The target is a GIY-YIG domain-containing protein from Bacillales.

Target sequence: MMIDPHWKLKIEQLANTFMNLTPVEINTLDRYAFPKKGGIYAFTTIDQDECVYVGKSGDLRDRIFDAHLNGKGESSLRDALLGRKKTRKPIPVTTIDELDEYVVDNYSLRFYVIEDITLRGCLEDYLNALLKPVYSVSLSMK

Starting nanobody, numbered sequentially along the chain: EVQLVESGGGLVQAGGSLRLSCVASGITISNNQNAWYRQPPGNERDWVATIVEDLTTYADSVKGRFTVSRDNAKNTLYLQMNSLEPEDTATYYCWDHKNNIWGQGTLVTVSS

A model of the two together, with the target as the first chain:
């Protein structure tokens, strides 16, 4: 059993590029700044840049803006924050308004387009393994 | 004061080429995530290409035809557009991720 050195280098380089992106304040982003393309994204704490969630999607605008930030559709991040899934540190909020305010007040965002389905899935798994984000579904799954 | 200004748009025949420029003032664009977006008539603005350091990424619809680049000395982002098609007709915008600012756009019209 052998590691492919080209694949290893590619994953490591993309992960480093992603982690080095400048995080952006959530309340300053317009909806159309989120590409209607596949990619990866991460939520980090504003004060320490600690990663709390890594995800992927076939449509970053739908997944990040519509679902995670505005509650339009299913959101594993929102469910985890509300304690609706097994998580390490659920937040102490009970209403939708408290949840939305908490996210904007406590987290920043990174995203990066990766249209290759296999690559974004592998990269999401790699980042989850390295960062162990407290709310990520892959770490909190049964 | 702080702004991005696109230029280089215009009317071009299908199969032609254009080079768009985005000149930044009041901020430095080097080593930031910078992107080109486009808004076709009657549609939403959406992503075209990104450059972060030396890594470039493209929408599938433009891959192989468009090239994003950056000249740090001129504080300028470029989009080289080759083999233009009528579906590339749009207003093109540059975006600076770090400062979350947009240019005003430059219109590209590709005629058949």
């Amino acid at each position: 059993m052998m590691i492919d050195p080209h694949w290893k280098l590619k994953i490591e380089q993309l992960a480093n590029t992603f982690m080095n992106l400048t995080p952006v304040e959530i309340n300053t982003l317009d909806r159309y700044a989120f590409p209607k393309k596949g990619g990866i994204y991460a939520f980090t704490t504003i004060d320490q840049d600690e990663c709390v969630y890594v995800g992927k999607s076939g449509d970053l605008r739908d997944r990040i803006f519509d679902a995670h930030l505005n509650g339009k559709g299913e959101s594993s991040l929102r469910d985890a924050l509300l304690g609706r899934k097994k998580t390490r540190k659920p937040i102490p909020v009970t209403t939708i308004d408290e949840l939305d305010e908490y996210v904007v007040d406590n987290y920043s965002l990174r995203f990066y387009v990766i249209e290759d389905i296999t690559l974004r899935g592998c990269l999401e798994d790699y980042l989850n393994a390295l960062l162990k984000p407290v709310y990520s579904v892959s770490l909190s799954m049964k | 004061e702080v702004q991005l200004v696109e230029s280089g748009g215009g009317l071009v025949q299908a199969g032609g080429s254009l080079r768009l420029s985005c000149v930044a003032s009041g901020i430095t664009i080097s080593n930031n995530q910078n992107a080109w977006y486009r808004q076709p008539p009657g549609n939403e603005r959406d992503w075209v290409a990104t450059i972060v350091e030396d890594l470039t990424t493209y929408a599938d619809s433009v891959k192989g035809r468009f090239t994003v680049s950056r000249d740090n000395a001129k504080n300028t982002l470029y989009l080289q557009m080759n083999s233009l098609e009528p579906e590339d007709t749009a207003t093109y915008y540059c975006w600076d991720h770090k400062n979350n600012i947009w240019g005003q756009g430059t219109l590209v019209t590709v005629s058949s």

Every structure and effect described here comes from computational prediction, not from measurement.

## Mutant 1: H97S

Problem: Tell me what H97S, in the binder's CDR3, does to affinity for the target.

Solution: It raises predicted affinity. H97 hydrogen-bonds to the backbone of target T22 and rests against T22 and V24, whereas serine only grazes V24. Binder K98 now meets T22, and binder W95 loses target L29. These contacts do not readily explain the gain. H97S is kept, making this mutant the reference, the best design so far.

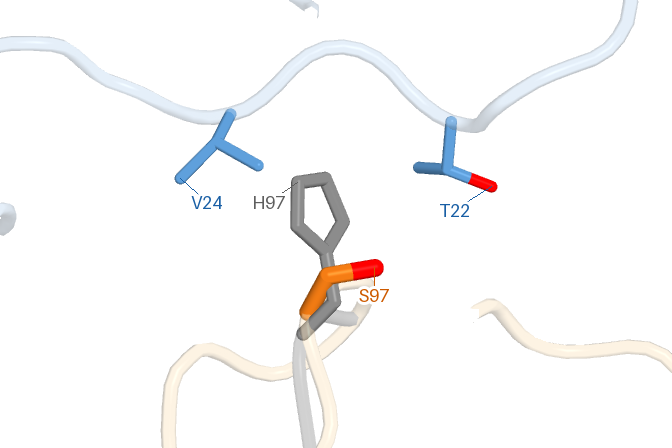
H97S near target T22 and V24, with the old side chain in gray, the new one in orange and target residues in blue. The close-ups each come from a single predicted structure, whose polar contacts are dashed; the discussion ignores those that don't recur across predictions.

## Mutant 2: S97F

Problem: Could S97F weaken the interaction with the target?

Solution: Unlikely; it should stay similar. The phenyl ring reaches target V24 and F111, and binder W95 gains contact with target L29 and A33. There is evidently room for a large side chain, but filling it brings no predicted benefit. S97 stays.

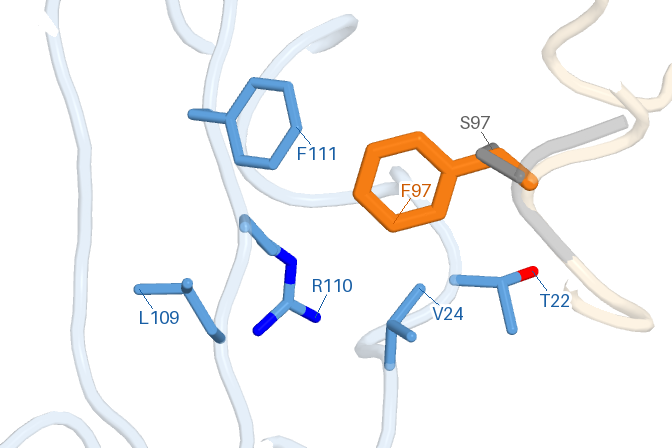
S97F with target T22, V24, L109, R110 and F111.

## Mutant 3: N100Y

Problem: Does N100Y, in CDR3, leave the target bound more firmly than the reference does?

Solution: No, far less firmly, by prediction. N100 hydrogen-bonds to both the backbone and the side chain of target T28. Tyrosine lies against V24 and T28 but makes neither bond. Binder D46 also loses its contacts with target K36 and its salt bridge to R61, suggesting that the bulky ring disturbs the wider interface. N100 stays.

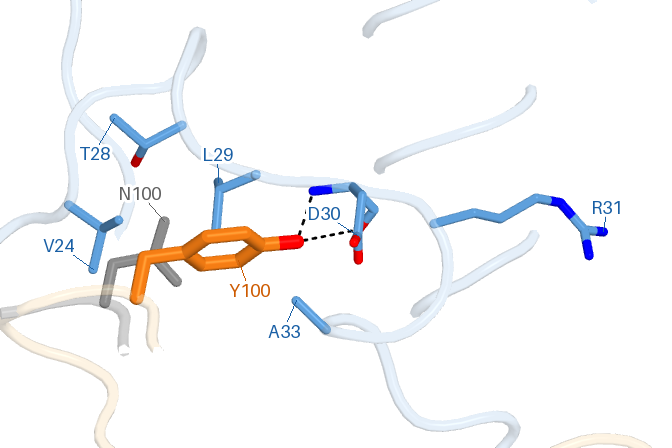
N100Y with target V24, T28, L29, D30, R31 and A33.

## Mutant 4: T57L

Problem: Can you tell me whether T57L, in CDR2, damages the interface?

Solution: Yes, predicted binding suffers. T57 only brushes target Y112 and V113, while leucine settles against Y112. Binder W95 and N100 also gain contact with target A33 and L29, respectively. The added contacts do not explain the decline, though this site may prefer a polar side chain. T57 stays.

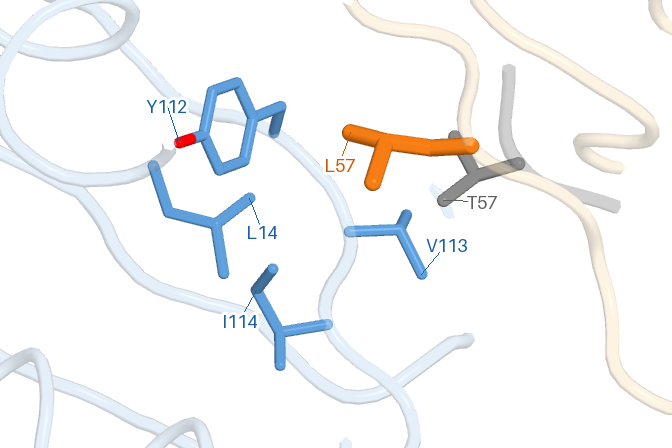
T57L with target L14, Y112, V113 and I114.

## Mutant 5: N100L

Problem: Is N100L an upgrade over the reference for binding?

Solution: No, it is predicted to be a large downgrade. Leucine is close to asparagine in size, but its side chain cannot hydrogen-bond to target T28. No reliable binding pose emerges, so the missing polar group is only an inferred cause. The mutation is dropped.

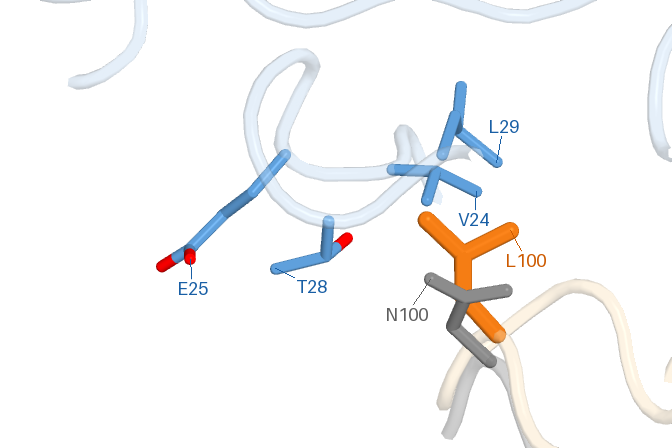
N100L laid onto the earlier design's pose, with target V24, E25, T28 and L29.

## Mutant 6: Q33W and V52I

Problem: Tell me what Q33W in CDR1 and V52I in CDR2 together do to affinity.

Solution: They lower predicted affinity sharply. In the reference, Q33 touches target L21 and hydrogen-bonds to the backbone of F111, while V52 sits against target T17 and L21. Both replacements are larger and may crowd this patch, but the mutant's placement is uncertain and neither mutation can be blamed individually. Both are dropped.

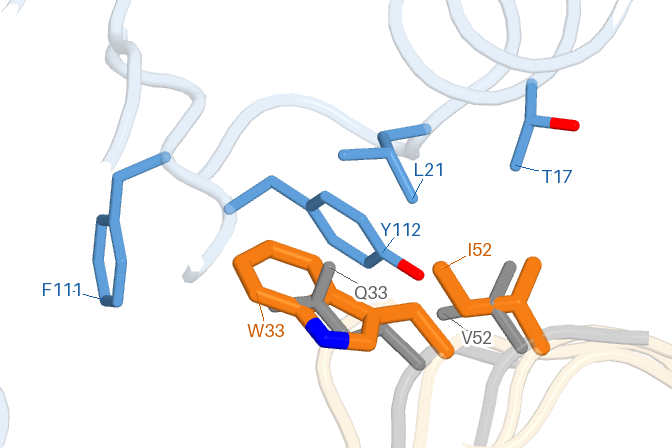
Q33W and V52I with target T17, L21, F111 and Y112.

## Mutant 7: V52L and S97H

Problem: Could V52L, combined with S97H, weaken the interaction?

Solution: Yes, it likely weakens it greatly. Leucine lengthens the side chain facing target T17 and L21, and histidine returns near target V24. No dependable pose results. Histidine already compared poorly with serine at 97, and enlarging V52 may add to the cost, but their shares cannot be separated. The reference is unchanged.

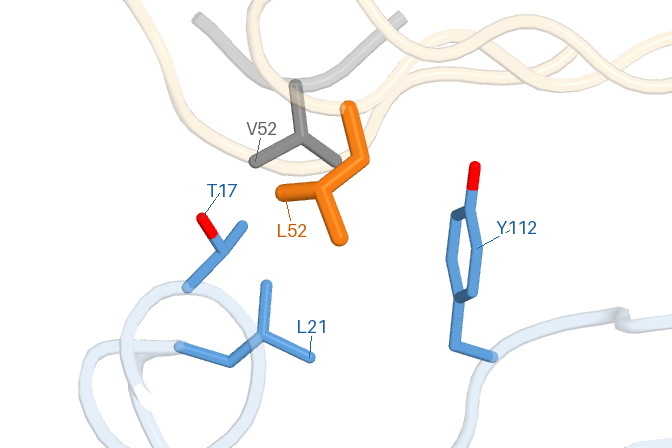
V52L with target T17, L21 and Y112.

## Mutant 8: T50V

Problem: I'm curious whether T50V, in CDR2, leaves the target bound more firmly than the reference does.

Solution: Yes, it is predicted to bind more firmly. T50 hardly reaches target Y112, whereas valine packs against it. Swapping a hydroxyl for a methyl group preserves the branched shape and plausibly offers a better nonpolar partner for the aromatic ring. T50V joins H97S in the reference.

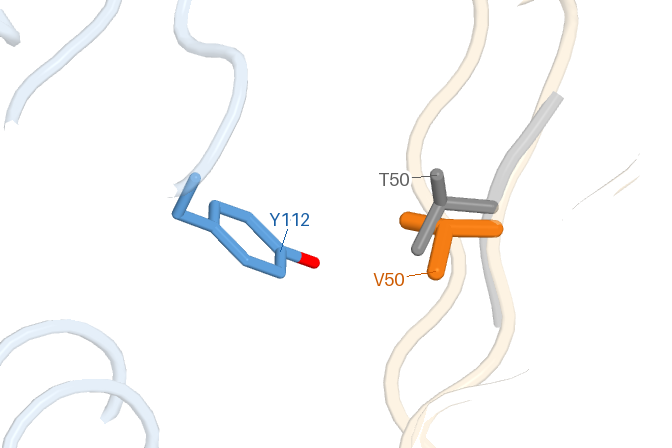
T50V with target Y112.

## Mutant 9: N100D

Problem: Would you be able to tell me whether N100D damages the interface?

Solution: Yes, binding likely suffers badly. Aspartate keeps asparagine's shape but lacks the amide NH2 that can donate hydrogen bonds to target T28. It also brings negative charge near target D30. Either could matter, though the pose is too uncertain to say. N100 stays.

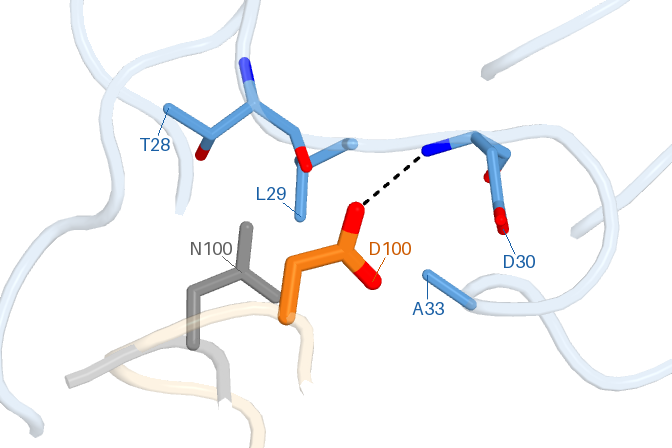
N100D with target T28, L29, D30 and A33.

## Mutant 10: L55G and T57N

Problem: Is the CDR2 pair L55G and T57N an upgrade over the reference?

Solution: Yes, it is a predicted upgrade. L55 lies against target L14, T17 and Y112, while glycine makes no lasting contact. T57, which in this reference hydrogen-bonds to Y112, gives way to an asparagine that still touches Y112 but bonds to the backbone of target V113. Binder D54 now meets target T17 and hydrogen-bonds to it.

Meanwhile, binder Q33, V50 and V52 lose their packing against target L21, Y112 and T17, respectively. The loop may be resettling around its new polar contacts, but neither mutation can take the credit alone. Both enter the reference.

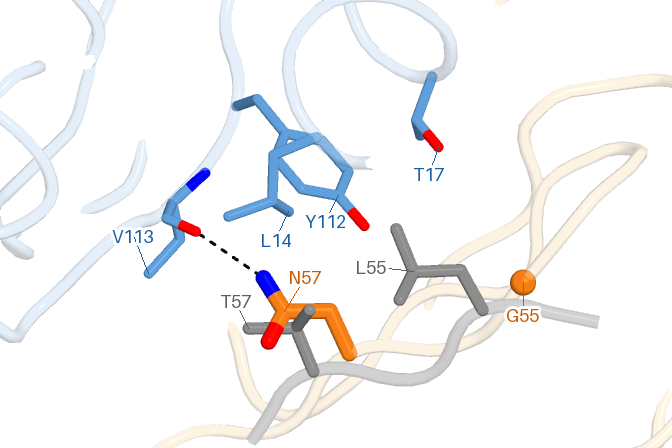
L55G and T57N with target L14, T17, Y112 and V113.

## Mutant 11: Y58H

Problem: Tell me what Y58H, in CDR2, does to affinity.

Solution: It leaves predicted affinity about unchanged. Tyrosine and histidine both make only glancing contact with target E115, so the choice of ring probably matters little. Y58 stays.

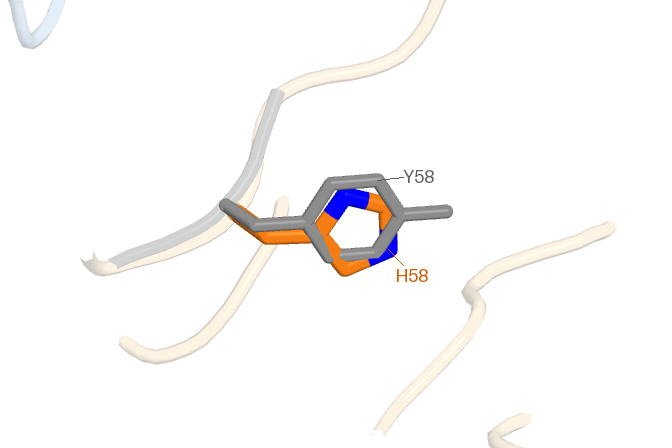
Y58H, with no target residue close enough to be drawn.

## Mutant 12: Q33M

Problem: Could Q33M, in CDR1, weaken the interaction?

Solution: Yes, it likely weakens it a great deal. Q33 now only skims target L21 and F111. Methionine presses against the strand at F111, Y112 and V113, but binder D54 loses target T17 and binder N57 stops packing against Y112. The new hydrophobic contact seems to come at the expense of CDR2's fit. Q33 stays.

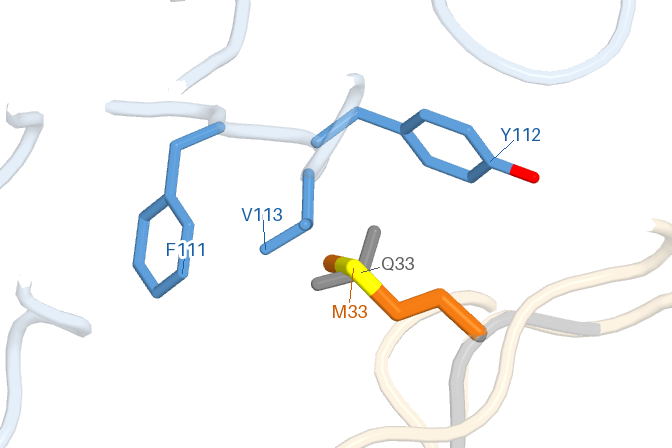
Q33M with target F111, Y112 and V113, the old binder laid onto the new pose.

## Mutant 13: N100L

Problem: With the current CDR2, does N100L leave the target bound more firmly than the reference does?

Solution: No, the prediction is for far weaker binding. Here N100 hydrogen-bonds to the backbone of target T28 and nestles against T28 and L29. Leucine again gives no trustworthy pose, consistent with a need for a polar side chain whichever CDR2 is present. N100 stays.

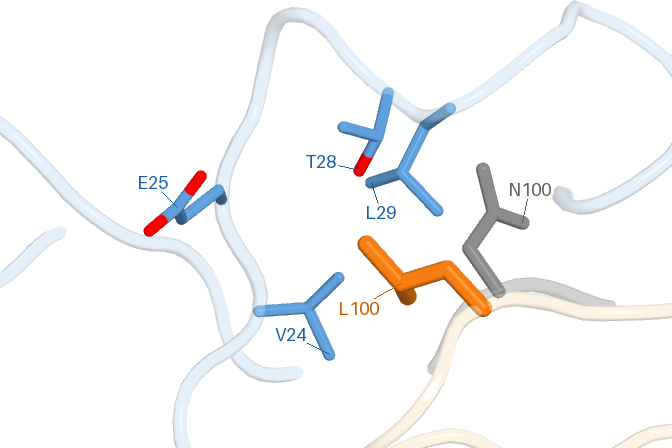
N100L with target V24, E25, T28 and L29.

## Mutant 14: D54I

Problem: Can you tell me whether D54I, in CDR2, damages the interface?

Solution: Yes, binding likely suffers. D54 both touches and hydrogen-bonds to target T17. Isoleucine keeps the contact without the bond. A branched hydrophobic group may be a poor match for this polar stretch of helix, with target N16 and N20 nearby. D54 stays.

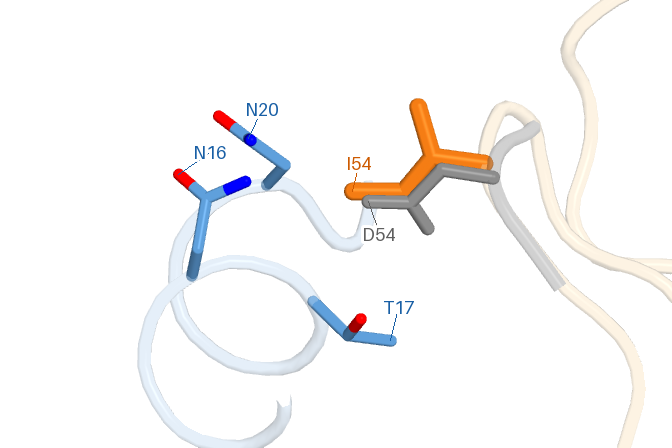
D54I with target N16, T17 and N20.

## Mutant 15: A59L

Problem: Is A59L, in CDR2, an upgrade over the reference?

Solution: No, it is predicted to be a sideways move. Alanine is barely within reach of target K37 and E115. Leucine leans on K37, but contact with a flexible lysine probably adds little. A59 stays.

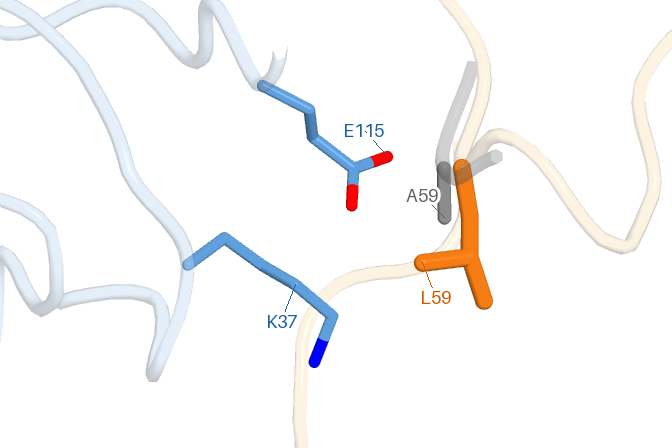
A59L with target K37 and E115.

## Mutant 16: N100S

Problem: Tell me what N100S does to affinity.

Solution: Predicted affinity stays about level. Serine gives up target L29 but keeps the contact with T28 and the hydrogen bond to its backbone, while binder W102 gains contact with target D30. Set beside tyrosine, leucine and aspartate, this suggests that the site needs a small, neutral hydrogen-bond donor. With no clear gain, N100 stays.

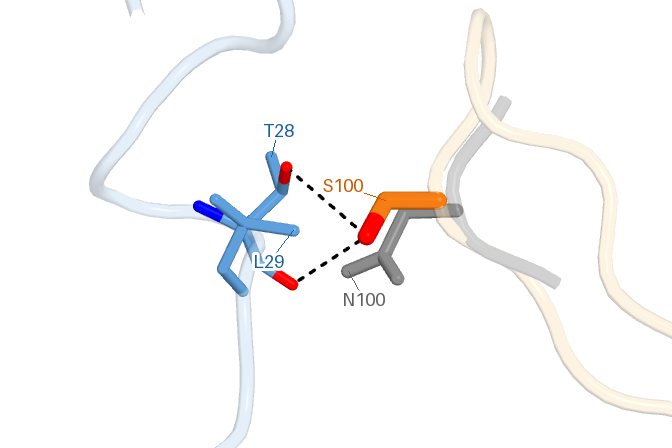
N100S with target T28 and L29.

## Mutant 17: A59S

Problem: Could A59S weaken the interaction?

Solution: Unlikely; it should stay similar. Like alanine, serine only grazes target K37 and E115. Since leucine also makes little difference, this position appears to be a tolerant edge of the interface. A59 stays.

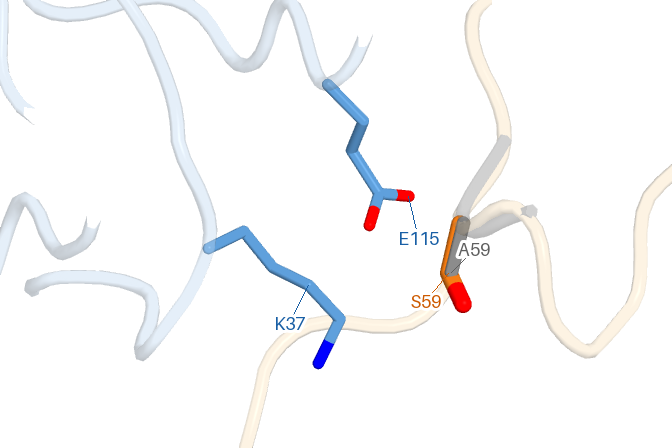
A59S with target K37 and E115.

## Mutant 18: D54R

Problem: I'm curious whether D54R leaves the target bound more firmly than the reference does.

Solution: No, it is predicted to bind about as firmly. Arginine reverses the charge, loses the hydrogen bond to target T17 and scarcely touches that residue. The bond therefore seems dispensable, and isoleucine's penalty more plausibly reflects its hydrophobicity or branched shape. D54 stays.

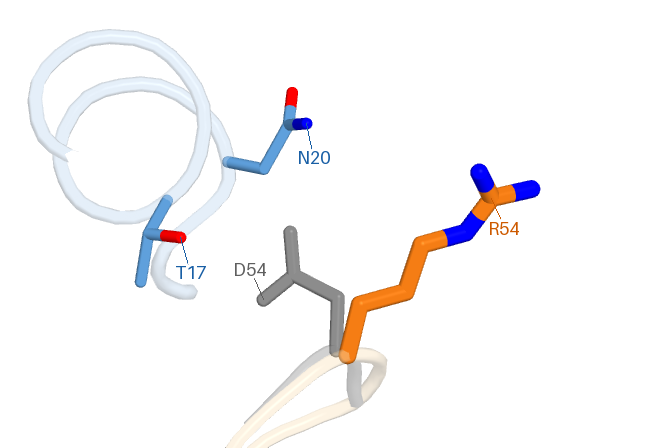
D54R with target T17 and N20.

## What the target wants

The overall best is mutant 10, carrying H97S, T50V, L55G and T57N. It is predicted to bind far better than the starting design, with a confidently modelled interface.

Final sequence: EVQLVESGGGLVQAGGSLRLSCVASGITISNNQNAWYRQPPGNERDWVAVIVEDGTNYADSVKGRFTVSRDNAKNTLYLQMNSLEPEDTATYYCWDSKNNIWGQGTLVTVSS

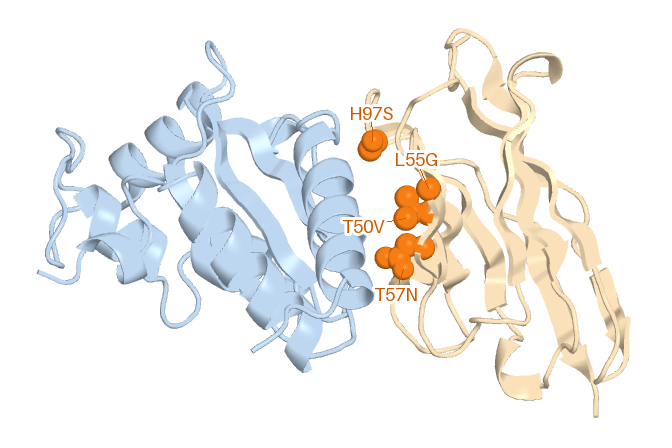
The final complex, with the target in pale blue, the binder in pale orange and side chains that differ from the start as orange spheres.

Much of the modelled interface rests on binder framework residues that no mutant alters. E44 forms salt bridges with target R31 and R61, and D46 with target K37 and R61. Binder Y37, R45 and W102, together with CDR3's W95, cover target L29, Y32 and A33, while binder W47 lies against target P35 and V113. The predicted site thus pairs acidic side chains with the target's basic residues and aromatic ones with its nonpolar surface.

In CDR3, the predictions favor asparagine or serine at binder position 100, hydrogen-bonding to the backbone of target T28. Tyrosine, leucine and aspartate are all heavily disfavored there. At binder position 97, serine or phenylalanine is preferred to histidine.

In CDR2, they favor valine at 50, although its packing against target Y112 is absent from the final model, and G55 paired with N57, which bonds to the backbone of target V113. Binder position 54 accepts either aspartate or arginine, and positions 58 and 59 tolerate the mutations tried.

The predictions argue against methionine at binder position 33, isoleucine at 54 and leucine at 57. They also favor leaving V52 against target L21, though larger residues there are tested only alongside other mutations. Extra hydrophobic contact is not a dependable route to better predicted binding on this target, especially where it replaces a polar side chain.